# Antibody Fv variants against the tail terminator

The starting design was an antibody Fv modelled across helices and loops of the tail terminator, with all three heavy-chain CDR loops and the light chain's CDR-L3 in contact.

Target sequence: MSVDPADLVSSLAQHLDDLEFGFYRPTGPYPTDLDRPAVTLGKLPQNITSAVAINHYLTDPDVFTVEHNPLHLVQLLFREPGPDPRPVLRSERRAFRLLHTLTSGSWPGGVSPLSVTFSHAAPADPDDDGNWTKAANYHIRLNPGD

Starting design: VH: QVQLQESGPGLVKPSETLSLTCTVSGFSVSNYVWHWVRQAPGKGLEWLGVINVVEDPKYNTPFTSRLTISVDTSKNQFSLKLSSVTAADTAVYYCARTQSGALAHWGQGTLVTVSS VL: EIVLTQSPDFQSVTPKEKVTITCRASQSDGADLHWYQQKPDQSPKLLIKHATELESGIPSRFSGSGSGTDFTLTINSLEAEDAATYYCQQRLTGRLTFGQGTKLEIK

In silico complex, binder last:
């Protein structure tokens, strides 16, 4: 059975919390006085400035072999306060240092990545509130049994 | 399954440095976050600190001046050094790993006695 | 620092009875509250994560509830093997703290 994208993004969110990158809550309200980014699924939170949102946007099936190593494409959208882009650049870099790996792992919920690789990023972009956002895309290769 | 095993001397003299190592098997120490927790005889659990291979360690406030936690990726180990020990540092020392928001994996613990 | 205060410190209990242990946080931790069981001469074992989520392999007689500052661990039909010390723990601020522990003994 392949991993459901909804379970994958939840597993990654919990993994980022486990790594001390950010704070993730499966249910319930987020505290407003966090000392690290809020980790959310789908979209950035309204009431917390420092955050990262996780989006799954493609599953690329391997249909040419009897052994399938599914590839999931995931975007991390970072936001940090201004007035300049340096905080959001540091947040993106910090996530890269923790996530980019060519070694296999075990994530919450039984997800077993073979690799998590940075693909590309968009330029940092200011918003109307004086904050900065930056999107970074990752490729997550899973074991065939996932 | 991750396996954690503490090792080090069981007896340390007052004013010296307590030194422990946690050997990790099953998974790379580079991919996770690792904790030290201790428990004095008959007392509760006390968190000491946390480390990964990327960031500086974070220590419980009373220990910031005496505690050093480090990682050796080549041996798949992480270590604890606690300087200037007293009898109050006598405890069972555990290494542990966070998973799913909590300390889901623990070593078996090692007793360290601080005595003359 | 978030201080966790458990109640009671000690309870003598009879098998088959319902047992309730409480944990109060000095400020709201947003349900970032976990429960552990520790038997004599053993490492702590995770029971409940995020206040209410039962860890895999833990018997269904254990349950957790609460949010904000007040949290409860419940054992619905106590068994003799449940004699142990129980700890709550949080890590909201990136620094972990444990409650002082609640020891359960069988009568």
């Amino acid at each position: 059975m392949s991993v459901d994208p909804a379970d994958l993004v939840s597993s990654l969110a919990q993994h980022l919390d486990d790594l001390e990158f950010g704070f993730y809550r499966p249910t319930g309200p987020y505290p407003t006085d966090l000392d690290r980014p809020a980790v959310t699924l789908g979209k950035l939170p309204q009431n917390i400035t420092s955050a990262v949102a996780i989006n799954h946007y493609l599953t690329d099936p391997d249909v040419f072999t009897v052994e399938h190593n599914p590839l999931h494409l995931v975007q991390l959208l970072f936001r940090e306060p201004g007035p300049d882009p340096r905080p959001v650049l540091r947040s993106e870099r910090r996530a890269f240092r923790l996530l980019h790996t060519l070694t296999s792992g075990s994530w919450p919920g039984g997800v077993s990545p073979l690799s998590v690789t940075f693909s590309h990023a968009a330029p940092a972009d200011p918003d109307d509130d004086g904050n900065w956002t930056k999107a970074a895309n990752y490729h997550i290769r899973l074991n065939p049994g996932d | 399954q991750v396996q954690l095993q503490e090792s080090g001397p069981g007896l340390v003299k007052p004013s010296e440095t307590l030194s422990l190592t946690c050997t990790v098997s099953g998974f790379s120490v580079s991919n996770y976050v690792w904790h030290w927790v201790r428990q004095a005889p008959g007392k509760g659990l006390e968190w000491l600190g946390v480390i990964n291979v990327v960031e500086d360690p974070k220590y419980n406030t009373p220990f910031t001046s005496r505690l050093t936690i480090s990682v050796d990726t080549s041996k798949n180990q992480f270590s604890l050094k606690l300087s200037s020990v007293t009898a109050a540092d006598t405890a069972v020392y555990y290494c542990a790993r966070t998973q799913s928001g909590a300390l889901a994996h623990w070593g078996q613990g090692t007793l360290v006695t601080v005595s003359s | 620092e978030i201080v966790l205060t458990q109640s009671p410190d000690f309870q003598s209990v009879t098998p088959k009875e319902k047992v309730t242990i409480t944990c109060r946080a000095s400020q709201s931790d947003g349900a970032d509250l976990h429960w552990y069981q520790q038997k004599p001469d053993q490492s702590p074992k995770l029971l409940i994560k995020h206040a209410t989520e039962l860890e895999s392999g833990i018997p269904s007689r254990f349950s957790g509830s609460g949010s904000g500052t007040d949290f409860t661990l419940t054992i619905n039909s106590l068994e003799a093997e449940d004699a142990a010390t129980y700890y709550c723990q949080q890590r909201l601020t990136g620094r972990l703290t444990f409650g002082q522990g609640t020891k359960l003994e069988i009568k």

Numbering is sequential along each chain, and residues without a chain label belong to the target. CDR-H3 sat against Asp18, in an acidic patch whose Asp17 and Glu20 paired with light-chain Arg91. CDR-H1 covered His15, Leu19 and Ser106, CDR-H2 met Arg94, Arg97 and Leu98, and CDR-L3 also reached Phe23 and Arg36. All structures and binding effects here were computed, and none was tested experimentally.

Mutant 1. Lysine in place of heavy-chain Thr98, with aspartate in place of heavy-chain Gln99, was predicted to boost binding over the start. The lysine kept threonine's packing against Asp18 and added salt bridges to Asp17 and Glu20, plus a hydrogen bond to the Asp17 backbone. The aspartate sat near the like-charged Asp18, so the lysine seemed the likelier contributor, although neither CDR-H3 replacement was tried alone. This mutant became the running best.

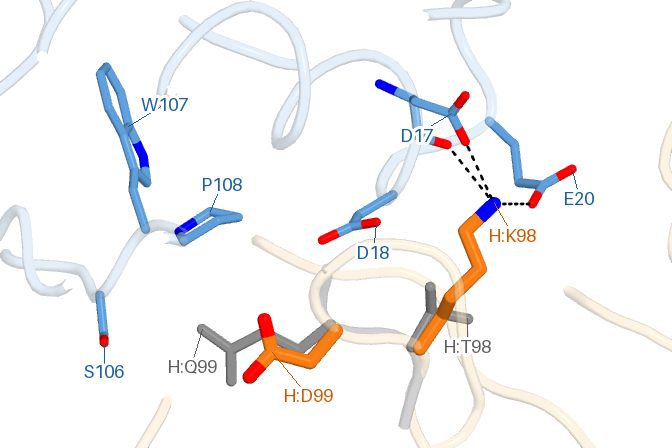
Heavy-chain Lys98 and Asp99 near target Asp17, Asp18 and Glu20, with old side chains gray, new ones orange and target residues blue. Only one of the repeated predictions is pictured each time, with dashes for its possible hydrogen bonds; the text follows the consensus of the predictions, so the two can differ.

Mutant 2. With glutamate in place of heavy-chain Ser100 and alanine in place of light-chain Thr93, the modelled interaction got weaker. The glutamate kept the backbone hydrogen bond to Asp18 and leaned on Pro108, while the alanine, like the threonine, only grazed the target. Extra negative charge near the acidic patch may have hurt, but the two effects were not separated.

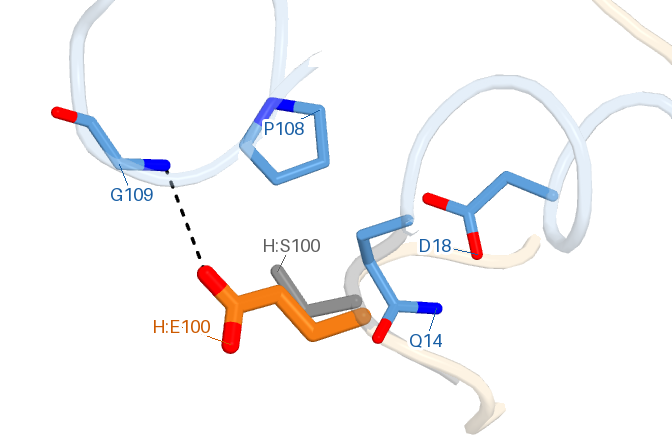
Glutamate in place of heavy-chain Ser100, with target Gln14, Asp18 and Pro108.

Mutant 3. Arginine in place of heavy-chain Val33 was predicted to diminish binding sharply. The valine, in CDR-H1, had rested against Leu19 and Glu20. The mutant could not be placed reliably, so its contacts were unknown; a long, charged side chain may not have fitted there.

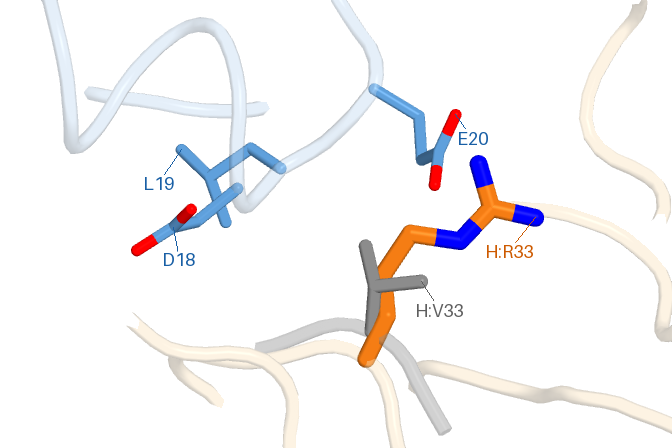
Arginine in place of heavy-chain Val33, with target Asp18, Leu19 and Glu20.

Mutant 4. Glutamine in place of heavy-chain Ser100 underperformed the running best in silico. The backbone hydrogen bond to Asp18 persisted and contact with Pro108 appeared, but heavy-chain Asn31 lost its hydrogen bond to Thr103. The longer side chain may have shifted the neighbouring loop for little return.

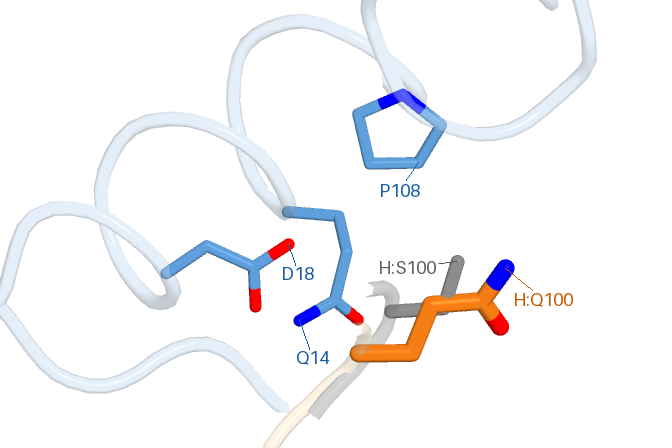
Glutamine in place of heavy-chain Ser100, with target Gln14, Asp18 and Pro108.

Mutant 5. Tyrosine in place of light-chain Thr93 left predicted binding essentially unchanged. Where the threonine had only brushed Asp33, Asp35 and Arg36, the tyrosine lay against Asp33 and hydrogen-bonded to it. These added CDR-L3 contacts brought no evident benefit, and the replacement was not kept.

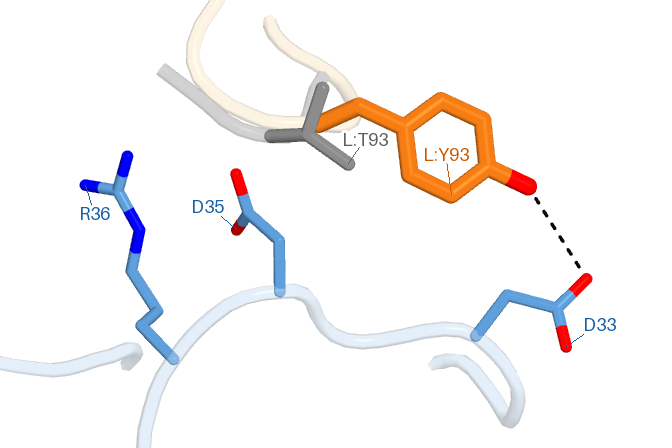
Tyrosine in place of light-chain Thr93, with target Asp33, Asp35 and Arg36.

Mutant 6. With isoleucine in place of light-chain Gly94, the Fv was predicted to bind much more tightly. The glycine had hardly reached the target, whereas the isoleucine packed against Asp35 and Arg36 and hydrogen-bonded to Asp35 through its backbone. Light-chain Asp32 gained a salt bridge to Arg25, and light-chain Arg91 gained hydrogen bonds to Tyr24 and Arg36. The branched side chain probably filled empty space and steadied CDR-L3. It was carried forward.

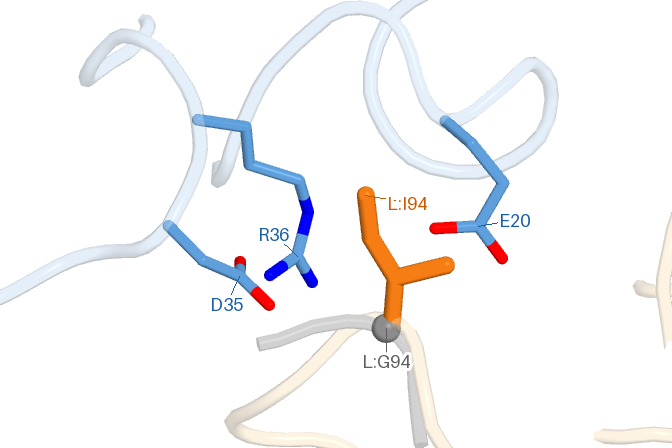
Isoleucine in place of light-chain Gly94, with target Glu20, Asp35 and Arg36.

Mutant 7. Histidine in place of heavy-chain Ser100, with lysine in place of light-chain Leu92, had a roughly neutral predicted effect. The histidine added contacts with Gln14, Pro108 and Gly109, and the lysine exchanged packing on Phe23 for a salt bridge to Asp33. CDR-H1 lost contacts with Thr103 and His15, perhaps cancelling those gains. Neither replacement was kept.

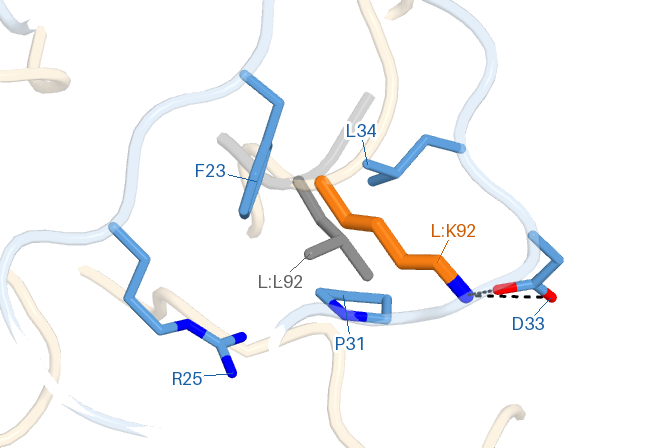
Lysine in place of light-chain Leu92, with target Phe23, Pro31 and Asp33.

Mutant 8. For arginine in place of heavy-chain Val54 and leucine in place of light-chain Arg91, the predicted effect was negative. The new CDR-H2 arginine still lay against Arg97 and Leu98, hydrogen-bonding to the latter instead of the former. The leucine kept contact with Phe23 but gave up the salt bridge to Asp17 and the hydrogen bond to the Tyr24 backbone. That loss was a plausible cause, though it was not isolated.

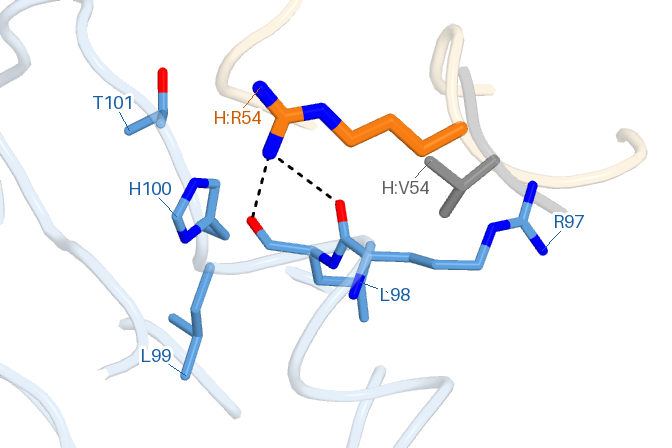
Arginine in place of heavy-chain Val54, with target Arg97 and Leu98.

Mutant 9. Isoleucine in place of both heavy-chain Gly101 and light-chain Asp29 made the modelled interaction stronger. The CDR-H3 isoleucine preserved glycine's backbone hydrogen bond to Asp18 and settled against Gln14, Asp17 and Pro26, while the CDR-L1 position lost its backbone hydrogen bond to Arg25. Light-chain His50 also engaged Pro26 and Thr27. The added packing probably outweighed the lost bond, and both replacements entered the running best.

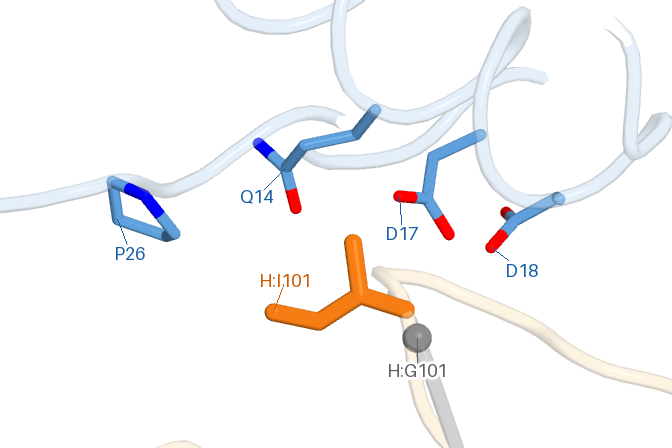
Isoleucine in place of heavy-chain Gly101, with target Gln14, Asp17, Asp18 and Pro26.

Mutant 10. Aspartate in place of heavy-chain Tyr32, with tyrosine in place of light-chain Asp32, underperformed badly in silico. The heavy-chain position lost its packing against His15 and its hydrogen bond to the Ser106 backbone. The light-chain position still touched Phe23 but no longer formed a salt bridge with Arg25. Either loss could have contributed.

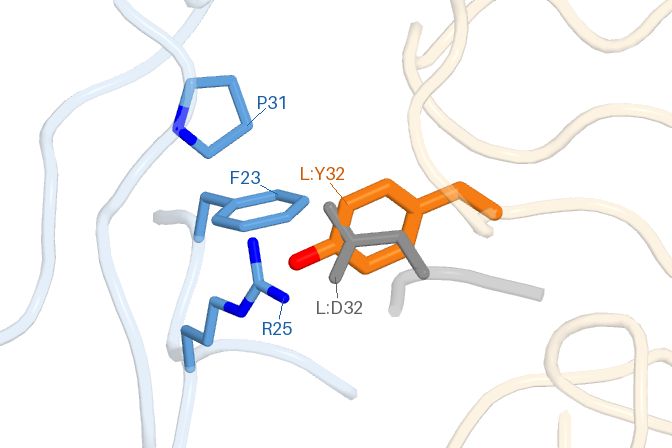
Tyrosine in place of light-chain Asp32, with target Phe23, Arg25 and Pro31.

Mutant 11. With tyrosine in place of heavy-chain Glu55 and aspartate in place of heavy-chain Lys98, the Fv was predicted to bind far more weakly. The glutamate had paired with Arg94, and the lysine with Asp17 and Glu20. No trustworthy arrangement of the complex emerged, but removing those charge pairs and facing the acidic patch with another acid was a likely explanation.

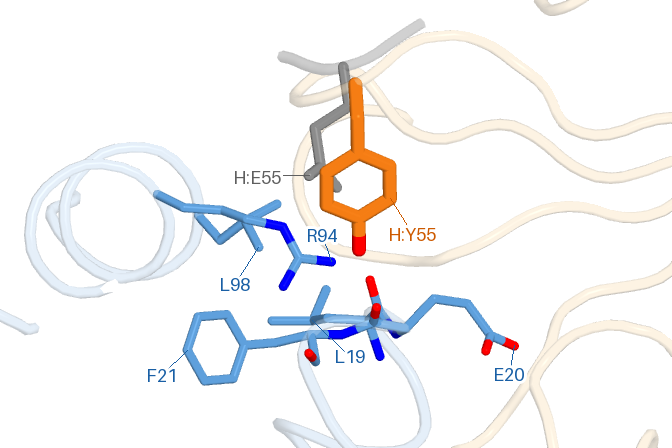
Tyrosine in place of heavy-chain Glu55, laid onto the earlier design's pose, with target Leu19, Arg94 and Leu98.

Mutant 12. Glutamate in place of heavy-chain His35 and histidine in place of heavy-chain Ser100 had a strongly negative predicted effect. In CDR-H1, a marginal contact with Glu20 became a close approach of like charges. The new histidine kept the backbone bond to Asp18 and touched Gln14 instead of Pro108, while heavy-chain Ile101 lost contact with Gln14 and Asp17. Since this histidine had been tolerated in mutant 7, repulsion was the likelier cause, although crowding beside the newer isoleucine remained possible.

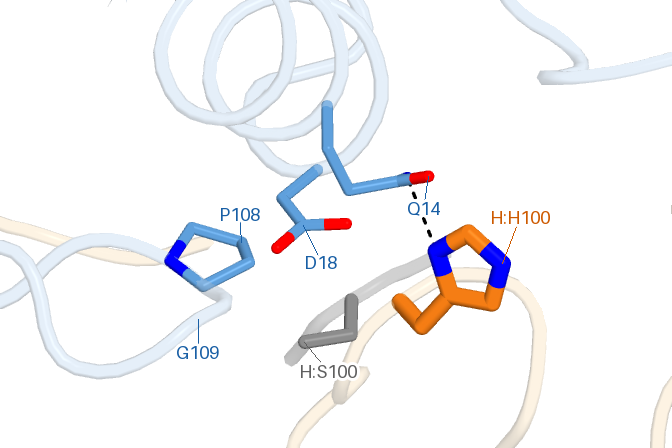
Histidine in place of heavy-chain Ser100, with target Gln14, Asp18 and Pro108.

Mutant 13. Histidine in place of heavy-chain Lys98, with tyrosine in place of heavy-chain Asp99, made the modelled interaction much weaker. Histidine, shorter and mostly uncharged, still touched Asp18 but lost the salt bridges to Asp17 and Glu20, and heavy-chain Ile101 again lost packing. The tyrosine removed a like charge near Asp18 and reached Trp107 and Pro108, apparently without compensating.

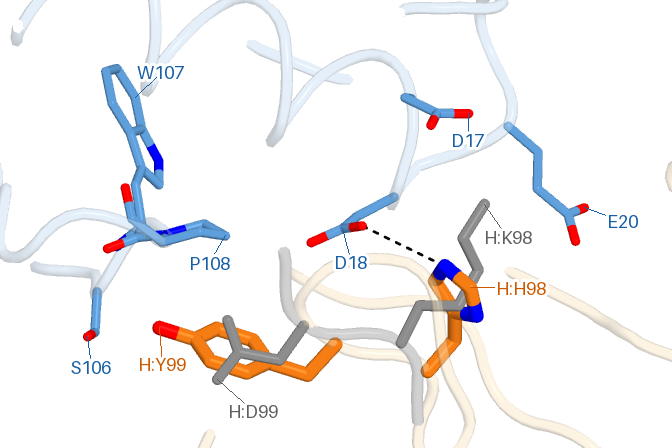
Heavy-chain His98 and Tyr99, with target Asp17, Asp18, Glu20, Trp107 and Pro108.

Mutant 14. Alanine in place of heavy-chain Val33 performed about as well as the running best in silico. It still touched Leu19, and heavy-chain Val50 and Asn52 gained contacts while hydrogen bonds to Arg97 and Thr27 were lost. A small nonpolar side chain seemed sufficient here, but the valine was retained.

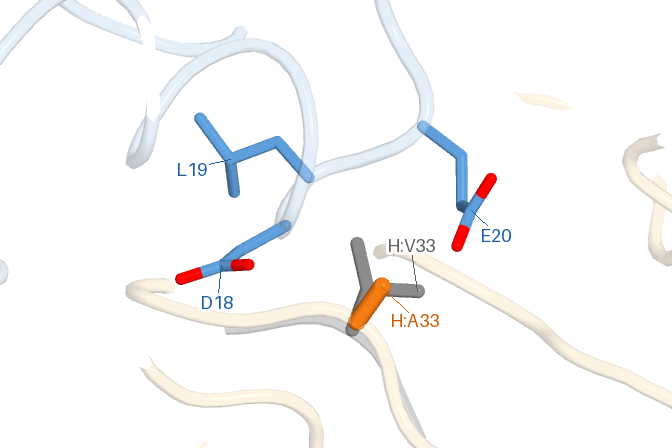
Alanine in place of heavy-chain Val33, with target Asp18, Leu19 and Glu20.

The best design overall was mutant 9, which was predicted to bind far more tightly than the start and had a confidently modelled interface. It carried heavy-chain Lys98, Asp99 and Ile101, and light-chain Ile29 and Ile94.

Final design: VH: QVQLQESGPGLVKPSETLSLTCTVSGFSVSNYVWHWVRQAPGKGLEWLGVINVVEDPKYNTPFTSRLTISVDTSKNQFSLKLSSVTAADTAVYYCARKDSIALAHWGQGTLVTVSS VL: EIVLTQSPDFQSVTPKEKVTITCRASQSIGADLHWYQQKPDQSPKLLIKHATELESGIPSRFSGSGSGTDFTLTINSLEAEDAATYYCQQRLTIRLTFGQGTKLEIK

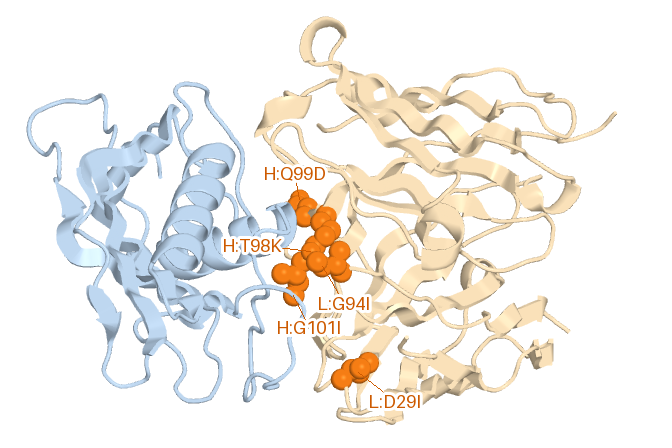
The whole final complex, with the target pale blue, the Fv pale orange and side chains that differ from the start as orange spheres.

The predictions favored positive charge facing the target's acidic patch, supplied by heavy-chain Lys98 and light-chain Arg91. They also favored branched nonpolar side chains over glycine: most clearly light-chain Ile94 against Asp35 and Arg36, and probably heavy-chain Ile101 against Gln14, Asp17 and Pro26. Paired replacements supported keeping the aromatic heavy-chain Tyr32 on His15, and the acids heavy-chain Glu55 and light-chain Asp32 opposite the target's Arg94 and Arg25.

Small side chains suited heavy-chain position 33, and nothing larger that was tried improved on heavy-chain Ser100. The models argued against arginine at heavy-chain position 33, against removing the positive charges near Asp17, and against new acids beside Glu20. Added contacts alone, as with light-chain Tyr93, did not ensure tighter predicted binding.